The target was a bacterial aspartate/glutamate leucyltransferase.

Target sequence: MHILNRDIEFVEEGRECSYFNEQVSDIRYRYLHSCSTEQYQLMLERGWRRFGKMHFVPECKACTKCISMRIDVANYKFSKSEKRVISKNKDTKLFIRPPSITMEHLNLYDKYHKFMNEKKNWPYSPIEPNEYIKSYVDAKEEYAKEFLYVRDDKLIGVALVDVLPKSISAIYCYYDHDYQDLSIGKFSVLAQIKIAKEMKIPYIYLGYWIKDHYSMGYKESYNPFEVLKNRASLDQDTIWEKYEL

Starting minibinder sequence: MISIDEDGRLHIRLNAEAARESEAGRREWRRLVLLIMTAAYGPDYTEDEAVRDFEFFRDEARKRPR

All structures and binding changes described here were predicted by computation, not observed in experiments.

Trial 1 applied p.Leu14Pro and p.Arg58Asp to the starting binder, the first parent. Leu14 had touched target Phe10 and Glu12 and made backbone hydrogen bonds with Val11 and Glu13; binder Arg58 had formed a salt bridge with target Glu12, close to Arg15. Relative to the parent, predicted binding was essentially unchanged, and neither swap was kept. Pro14, lacking an amide hydrogen, lost the bond to target Val11. Asp58 paired with target Arg15 and hydrogen-bonded to Tyr29 but sat near Glu12, probably trading one repulsion for another.

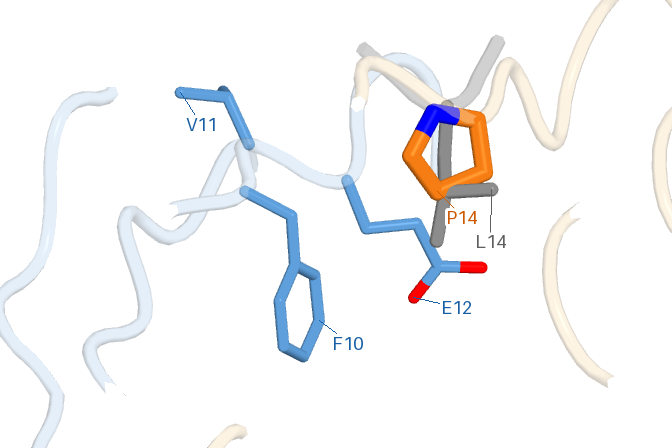
The p.Leu14Pro swap, with the old side chain gray, the new one orange, and target Phe10, Val11 and Glu12 blue. Here and below, any dashes link polar atoms that lie close in one sampled model; the text follows the consensus of the predictions, so the two can differ.

Trial 2 combined p.Ile36Leu and p.Phe57Tyr. Ile36 had rested on target Phe10, and Phe57 on target Phe51, Met54, Lys134 and Ser135. Predicted binding showed no clear direction, so the parent stood. Leu36 still reached target Phe10, while Tyr57 kept only target Lys134 and Ser135. Binder Ala61 picked up target Phe51, perhaps compensating.

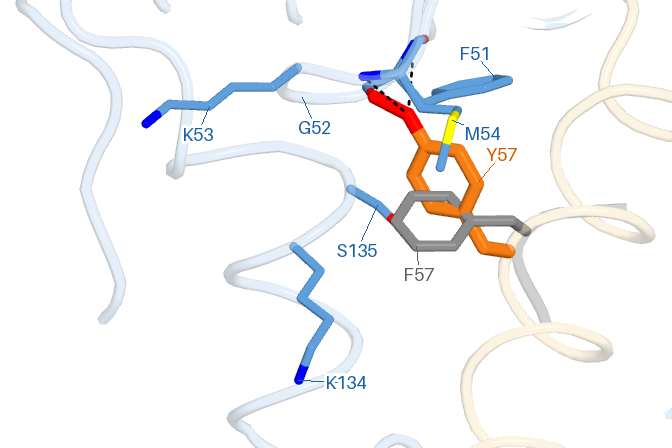
The p.Phe57Tyr swap beside target Phe51, Met54, Lys134 and Ser135.

Trial 3 made p.Glu60Leu in the binder's third helix, where the glutamate had touched target Phe51 and hydrogen-bonded to Tyr109 and Tyr136. The variant's modelled binding was judged better, and it became the parent. Leu60 kept the contact with target Phe51 and gave up the hydrogen bonds. This aromatic site probably suited a nonpolar side chain, since stripping water from a carboxylate can cost more than its hydrogen bonds repay.

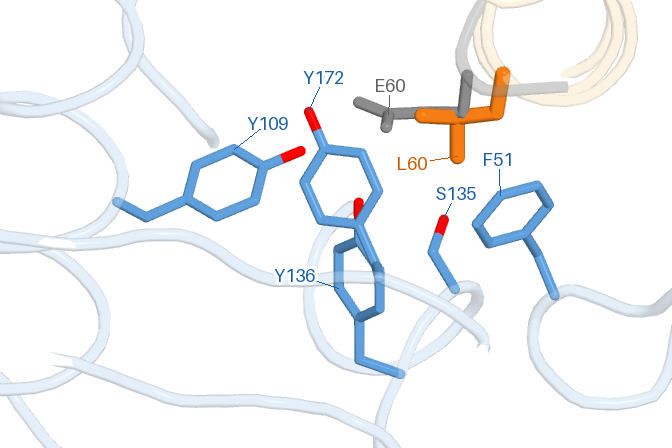
The p.Glu60Leu swap among target Phe51, Tyr109, Tyr136 and Tyr172.

Trial 4 paired p.Ala16Asn with p.Tyr41Leu. Ala16 had lain against target Glu12 and Arg15, its backbone bonded to Glu13; Tyr41 had touched target Tyr31 and Lys134. If both swaps were made, the prediction ran, binding would be severely compromised, so they were dropped. Asn16 hydrogen-bonded to target Glu12, which lost its bond to binder Trp29, and Leu41 no longer reached target Lys134. Either disruption could have contributed; this trial did not separate them.

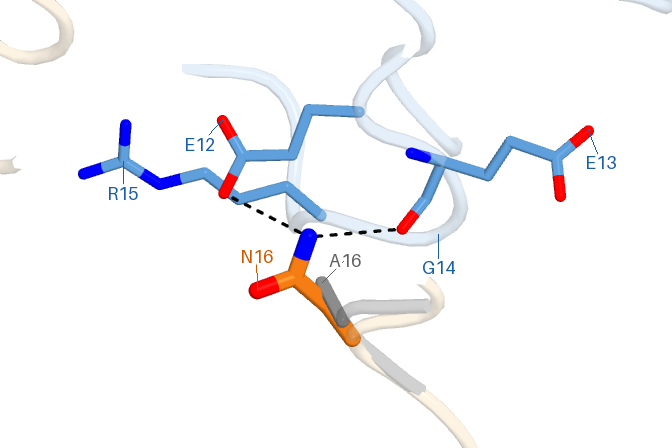
The p.Ala16Asn swap beside target Glu12, Glu13, Gly14 and Arg15.

Trial 5 introduced p.Tyr41Phe and p.Arg62Leu. Tyr41 had contacted target Tyr31 and Lys134, while Arg62 had sat near the like-charged target Arg15, its backbone bonded to target Tyr19. Carrying both, the binder was expected to attach about as firmly, and the parent stayed. Phe41 preserved the tyrosine's contacts, suggesting that the hydroxyl was dispensable. Leu62 kept the backbone bond and leaned on target Arg15 and Ile27.

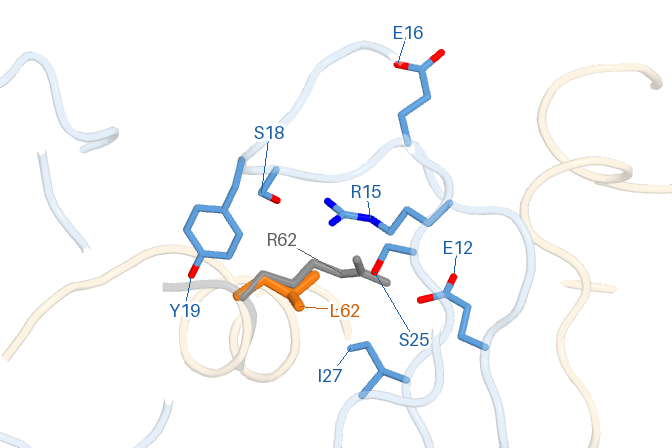
The p.Arg62Leu swap with target Arg15, Tyr19 and Ile27.

Trial 6 made p.Arg66Ile at the binder's C-terminus, which had only grazed target Lys120 through Pro123. Computed binding held level with the parent, and the swap was set aside. Ile66 settled against target Ile171 and Tyr172, but contacts from a presumably mobile tail may have been worth little.

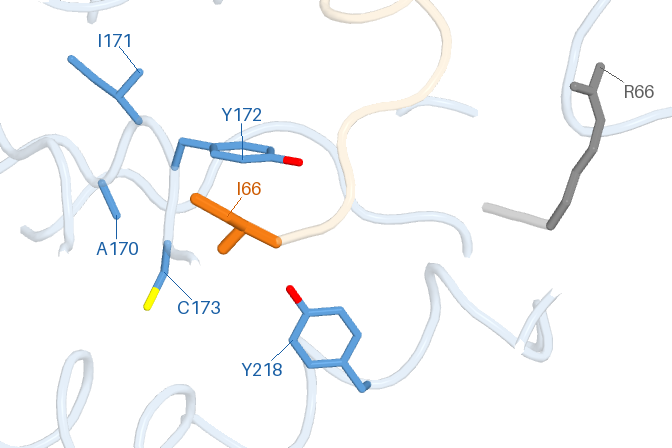
The p.Arg66Ile swap near target Ile171, Tyr172 and Tyr218, with the old binder overlaid on the new pose.

Trial 7 tested p.Pro65Tyr, replacing a proline that had brushed target Trp122, Tyr214 and Ser215. Predicted binding moved neither clearly up nor down, and the parent remained. Tyr65 met target Ile171, another tail contact that apparently added little.

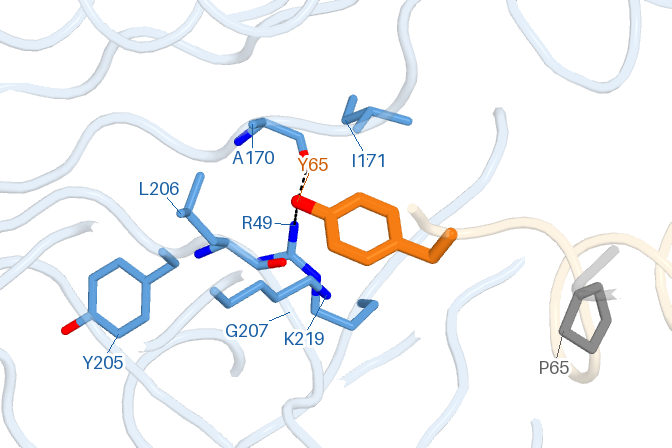
The p.Pro65Tyr swap near target Ile171, Tyr205 and Leu206, with the old binder overlaid on the new pose.

Trial 8 placed p.Ala40Leu in the binder's second helix. Ala40 had nestled against target Tyr31 and hydrogen-bonded to it through the backbone. This variant's modelled binding was judged worse, and it was discarded. Leu40 touched target Ile8 and Tyr31, but the hydrogen bond disappeared, as did the contacts of binder Ala39 with target Ile8 and of binder Phe54 with target Glu12 and Tyr29. The larger side chain probably wedged apart a close fit.

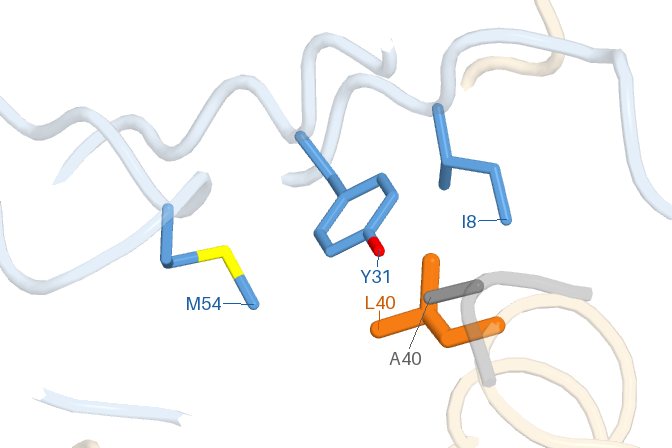
The p.Ala40Leu swap beside target Ile8, Tyr31 and Met54.

Trial 9 combined p.Ala39Phe and p.Arg62Ile. Ala39 had touched target Ile3 and Ile8; Arg62 had neighboured target Arg15 and bonded to Tyr19. With these swaps, binding would be largely untouched according to the prediction, and neither was retained. Phe39 added target Arg6 to its contacts, while Ile62 met target Ile27 but lost the backbone bond to Tyr19. Binder position 39 seemed to have more room than position 40.

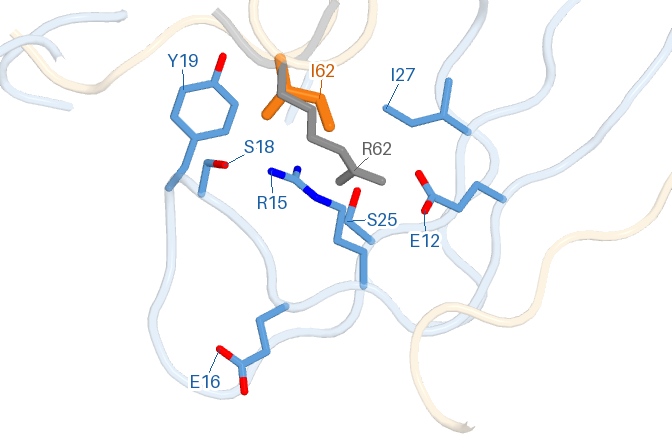
The p.Arg62Ile swap with target Arg15, Tyr19 and Ile27.

Trial 10 made p.Leu35Glu, where the leucine had rested on target Ile3. Carrying it, the binder was predicted to attach with about equal firmness, and the parent stood. Glu35 had no lasting contact with the target, suggesting that the leucine's hydrophobic contact had contributed little.

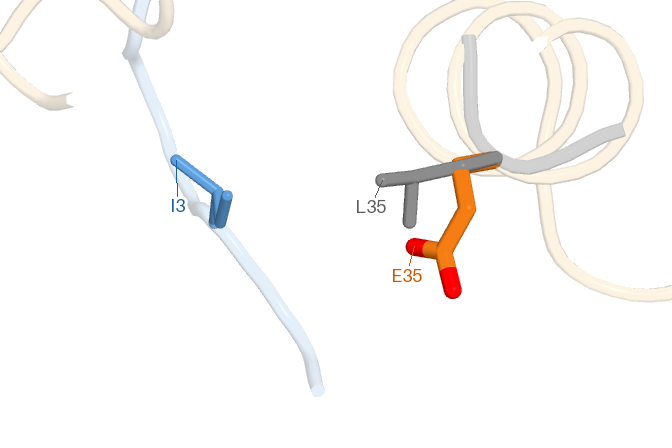
The p.Leu35Glu swap beside target Ile3.

Trial 11 tested p.Ala16Thr, at the alanine lying against target Glu12 and Arg15. Relative to the parent, predicted binding deteriorated, and the swap was dropped. Thr16 kept the backbone bond to target Glu13 and hydrogen-bonded to target Glu12, which again lost its bond to binder Trp29. Threonine and asparagine shared this pattern, so a larger polar residue here probably diverted the glutamate from a more useful partner.

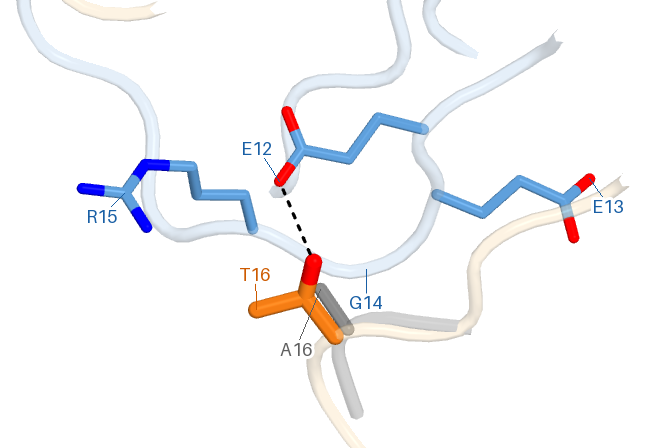
The p.Ala16Thr swap beside target Glu12, Glu13, Gly14 and Arg15.

Trial 12 made p.Arg62Leu alone, removing the positive charge near target Arg15. The computed direction of binding was essentially flat, and the parent was kept. Leu62 retained the backbone bond to target Tyr19 and touched Ile27, while binder Arg20 gained a salt bridge with target Glu16. The repulsion between the arginines had presumably been mild.

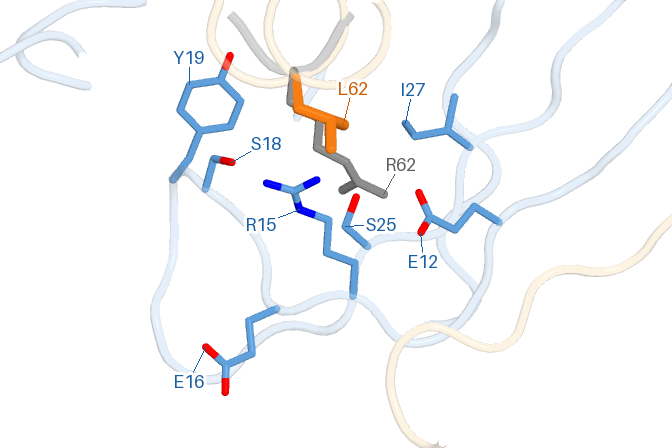
The p.Arg62Leu swap with target Arg15, Glu16, Tyr19 and Ile27.

Trial 13 introduced p.Arg64Ser, where the arginine had only skimmed target Trp122. The variant's modelled binding was judged roughly equivalent, and it was not carried forward. Ser64 lay against target Met216, consistent with a tail that could shift at little cost or benefit.

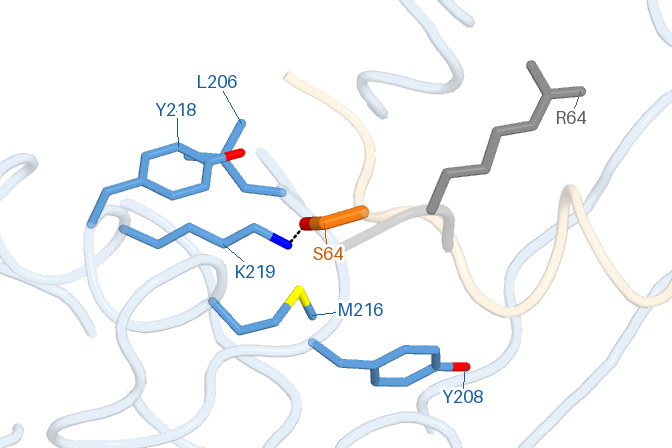
The p.Arg64Ser swap near target Tyr208, Met216 and Tyr218, with the old binder overlaid on the new pose.

Trial 14 placed p.Met37Phe in the binder's second helix, at a residue without persistent target contact. With this swap, the prediction ran, binding would be improved, and the variant became the parent. Phe37 did not engage the target either, although binder Ile4 gained contact with target Met1 and Arg6, and binder Arg9 with target Asp7. Direct contacts did not explain the result; the ring may have steadied the binder's own fold.

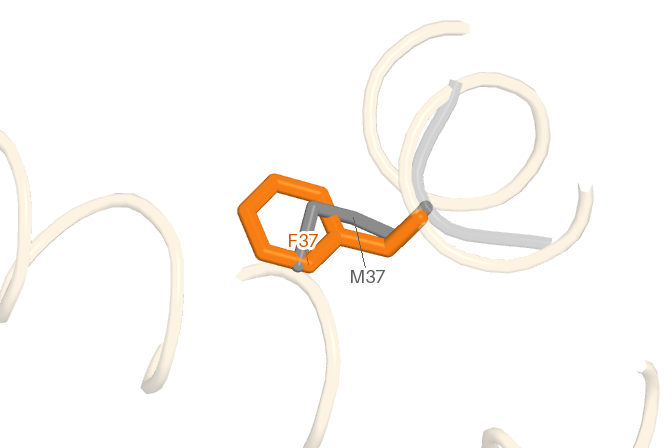
The p.Met37Phe swap, with no target residue near enough to be drawn.

Trial 15 tested p.Leu60Phe, at the leucine touching target Phe51. Carrying it, the binder was expected to hold about as firmly, so Leu60 stayed. Phe60 reached target Tyr136 and Tyr172 as well as Phe51, while binder Phe56 lost target Ile127. Nonpolar character seemed to matter more here than size.

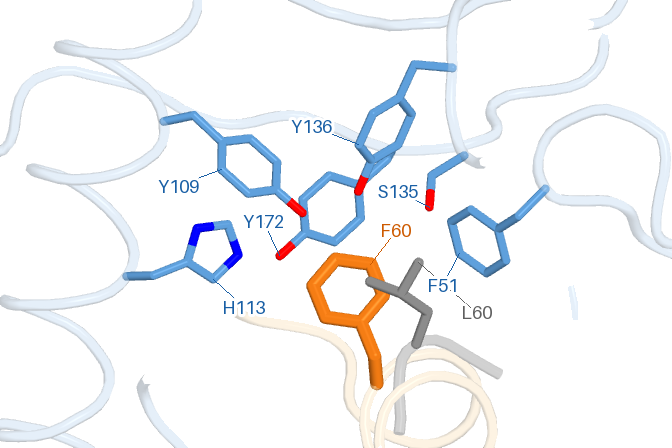
The p.Leu60Phe swap among target Phe51, Tyr109, Tyr136 and Tyr172.

Trial 16 combined p.Ile2Ala and p.Ile12Ala in the binder's strands. Ile2 had touched target Met1; Ile12 had rested on target Phe10 and made backbone hydrogen bonds with Glu9 and Val11. Relative to the parent, predicted binding improved, and both swaps were kept. The side-chain contacts vanished, but Ala12 preserved the backbone bonds, binder Arg13 settled against target Glu13, and binder Thr38 met target Ile3. Smaller side chains may have let neighbouring residues sit closer, though neither swap could be credited alone.

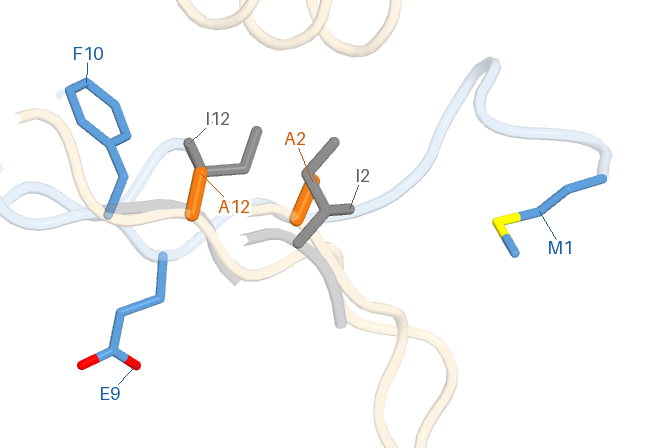
The p.Ile2Ala and p.Ile12Ala swaps with target Met1, Glu9 and Phe10.

The best design overall carried p.Ile2Ala, p.Ile12Ala, p.Met37Phe and p.Glu60Leu. Its predicted binding ranked far above that of the start, and its interface was modelled with confidence.

Final sequence: MASIDEDGRLHARLNAEAARESEAGRREWRRLVLLIFTAAYGPDYTEDEAVRDFEFFRDLARKRPR

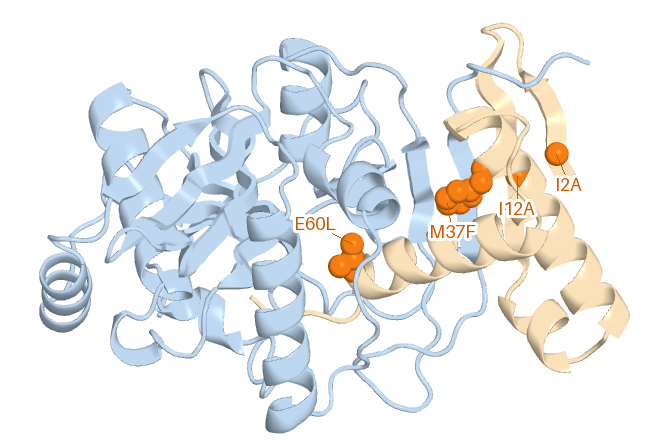
The whole final complex, with the target pale blue, the binder pale orange, and side chains that differ from the start as orange spheres.

The predictions favored a binder whose residues 8 to 14 ran along target Arg6 to Glu13, held by backbone hydrogen bonds. Nonpolar and aromatic side chains supplied much of the remaining interface: binder Leu14, Ile36 and Phe54 around target Phe10, binder Phe57 against target Phe51 and Met54, and tyrosine or phenylalanine at binder position 41 against target Tyr31 and Lys134. At binder position 60, beside target Phe51, leucine or phenylalanine was preferred to glutamate. Phenylalanine at binder position 37 was also favored, as were alanines at 2 and 12 taken together.

The predictions argued for keeping alanine at binder positions 16 and 40, avoiding polar groups at 16 that might compete with binder Trp29 for target Glu12, and bulk at 40 against target Tyr31. Leucine at binder position 41 remained suspect, though it was never tested alone. Swaps at binder positions 35, 39, 62 and 64 to 66 made little difference, so an added contact was not in itself a reason to expect tighter binding.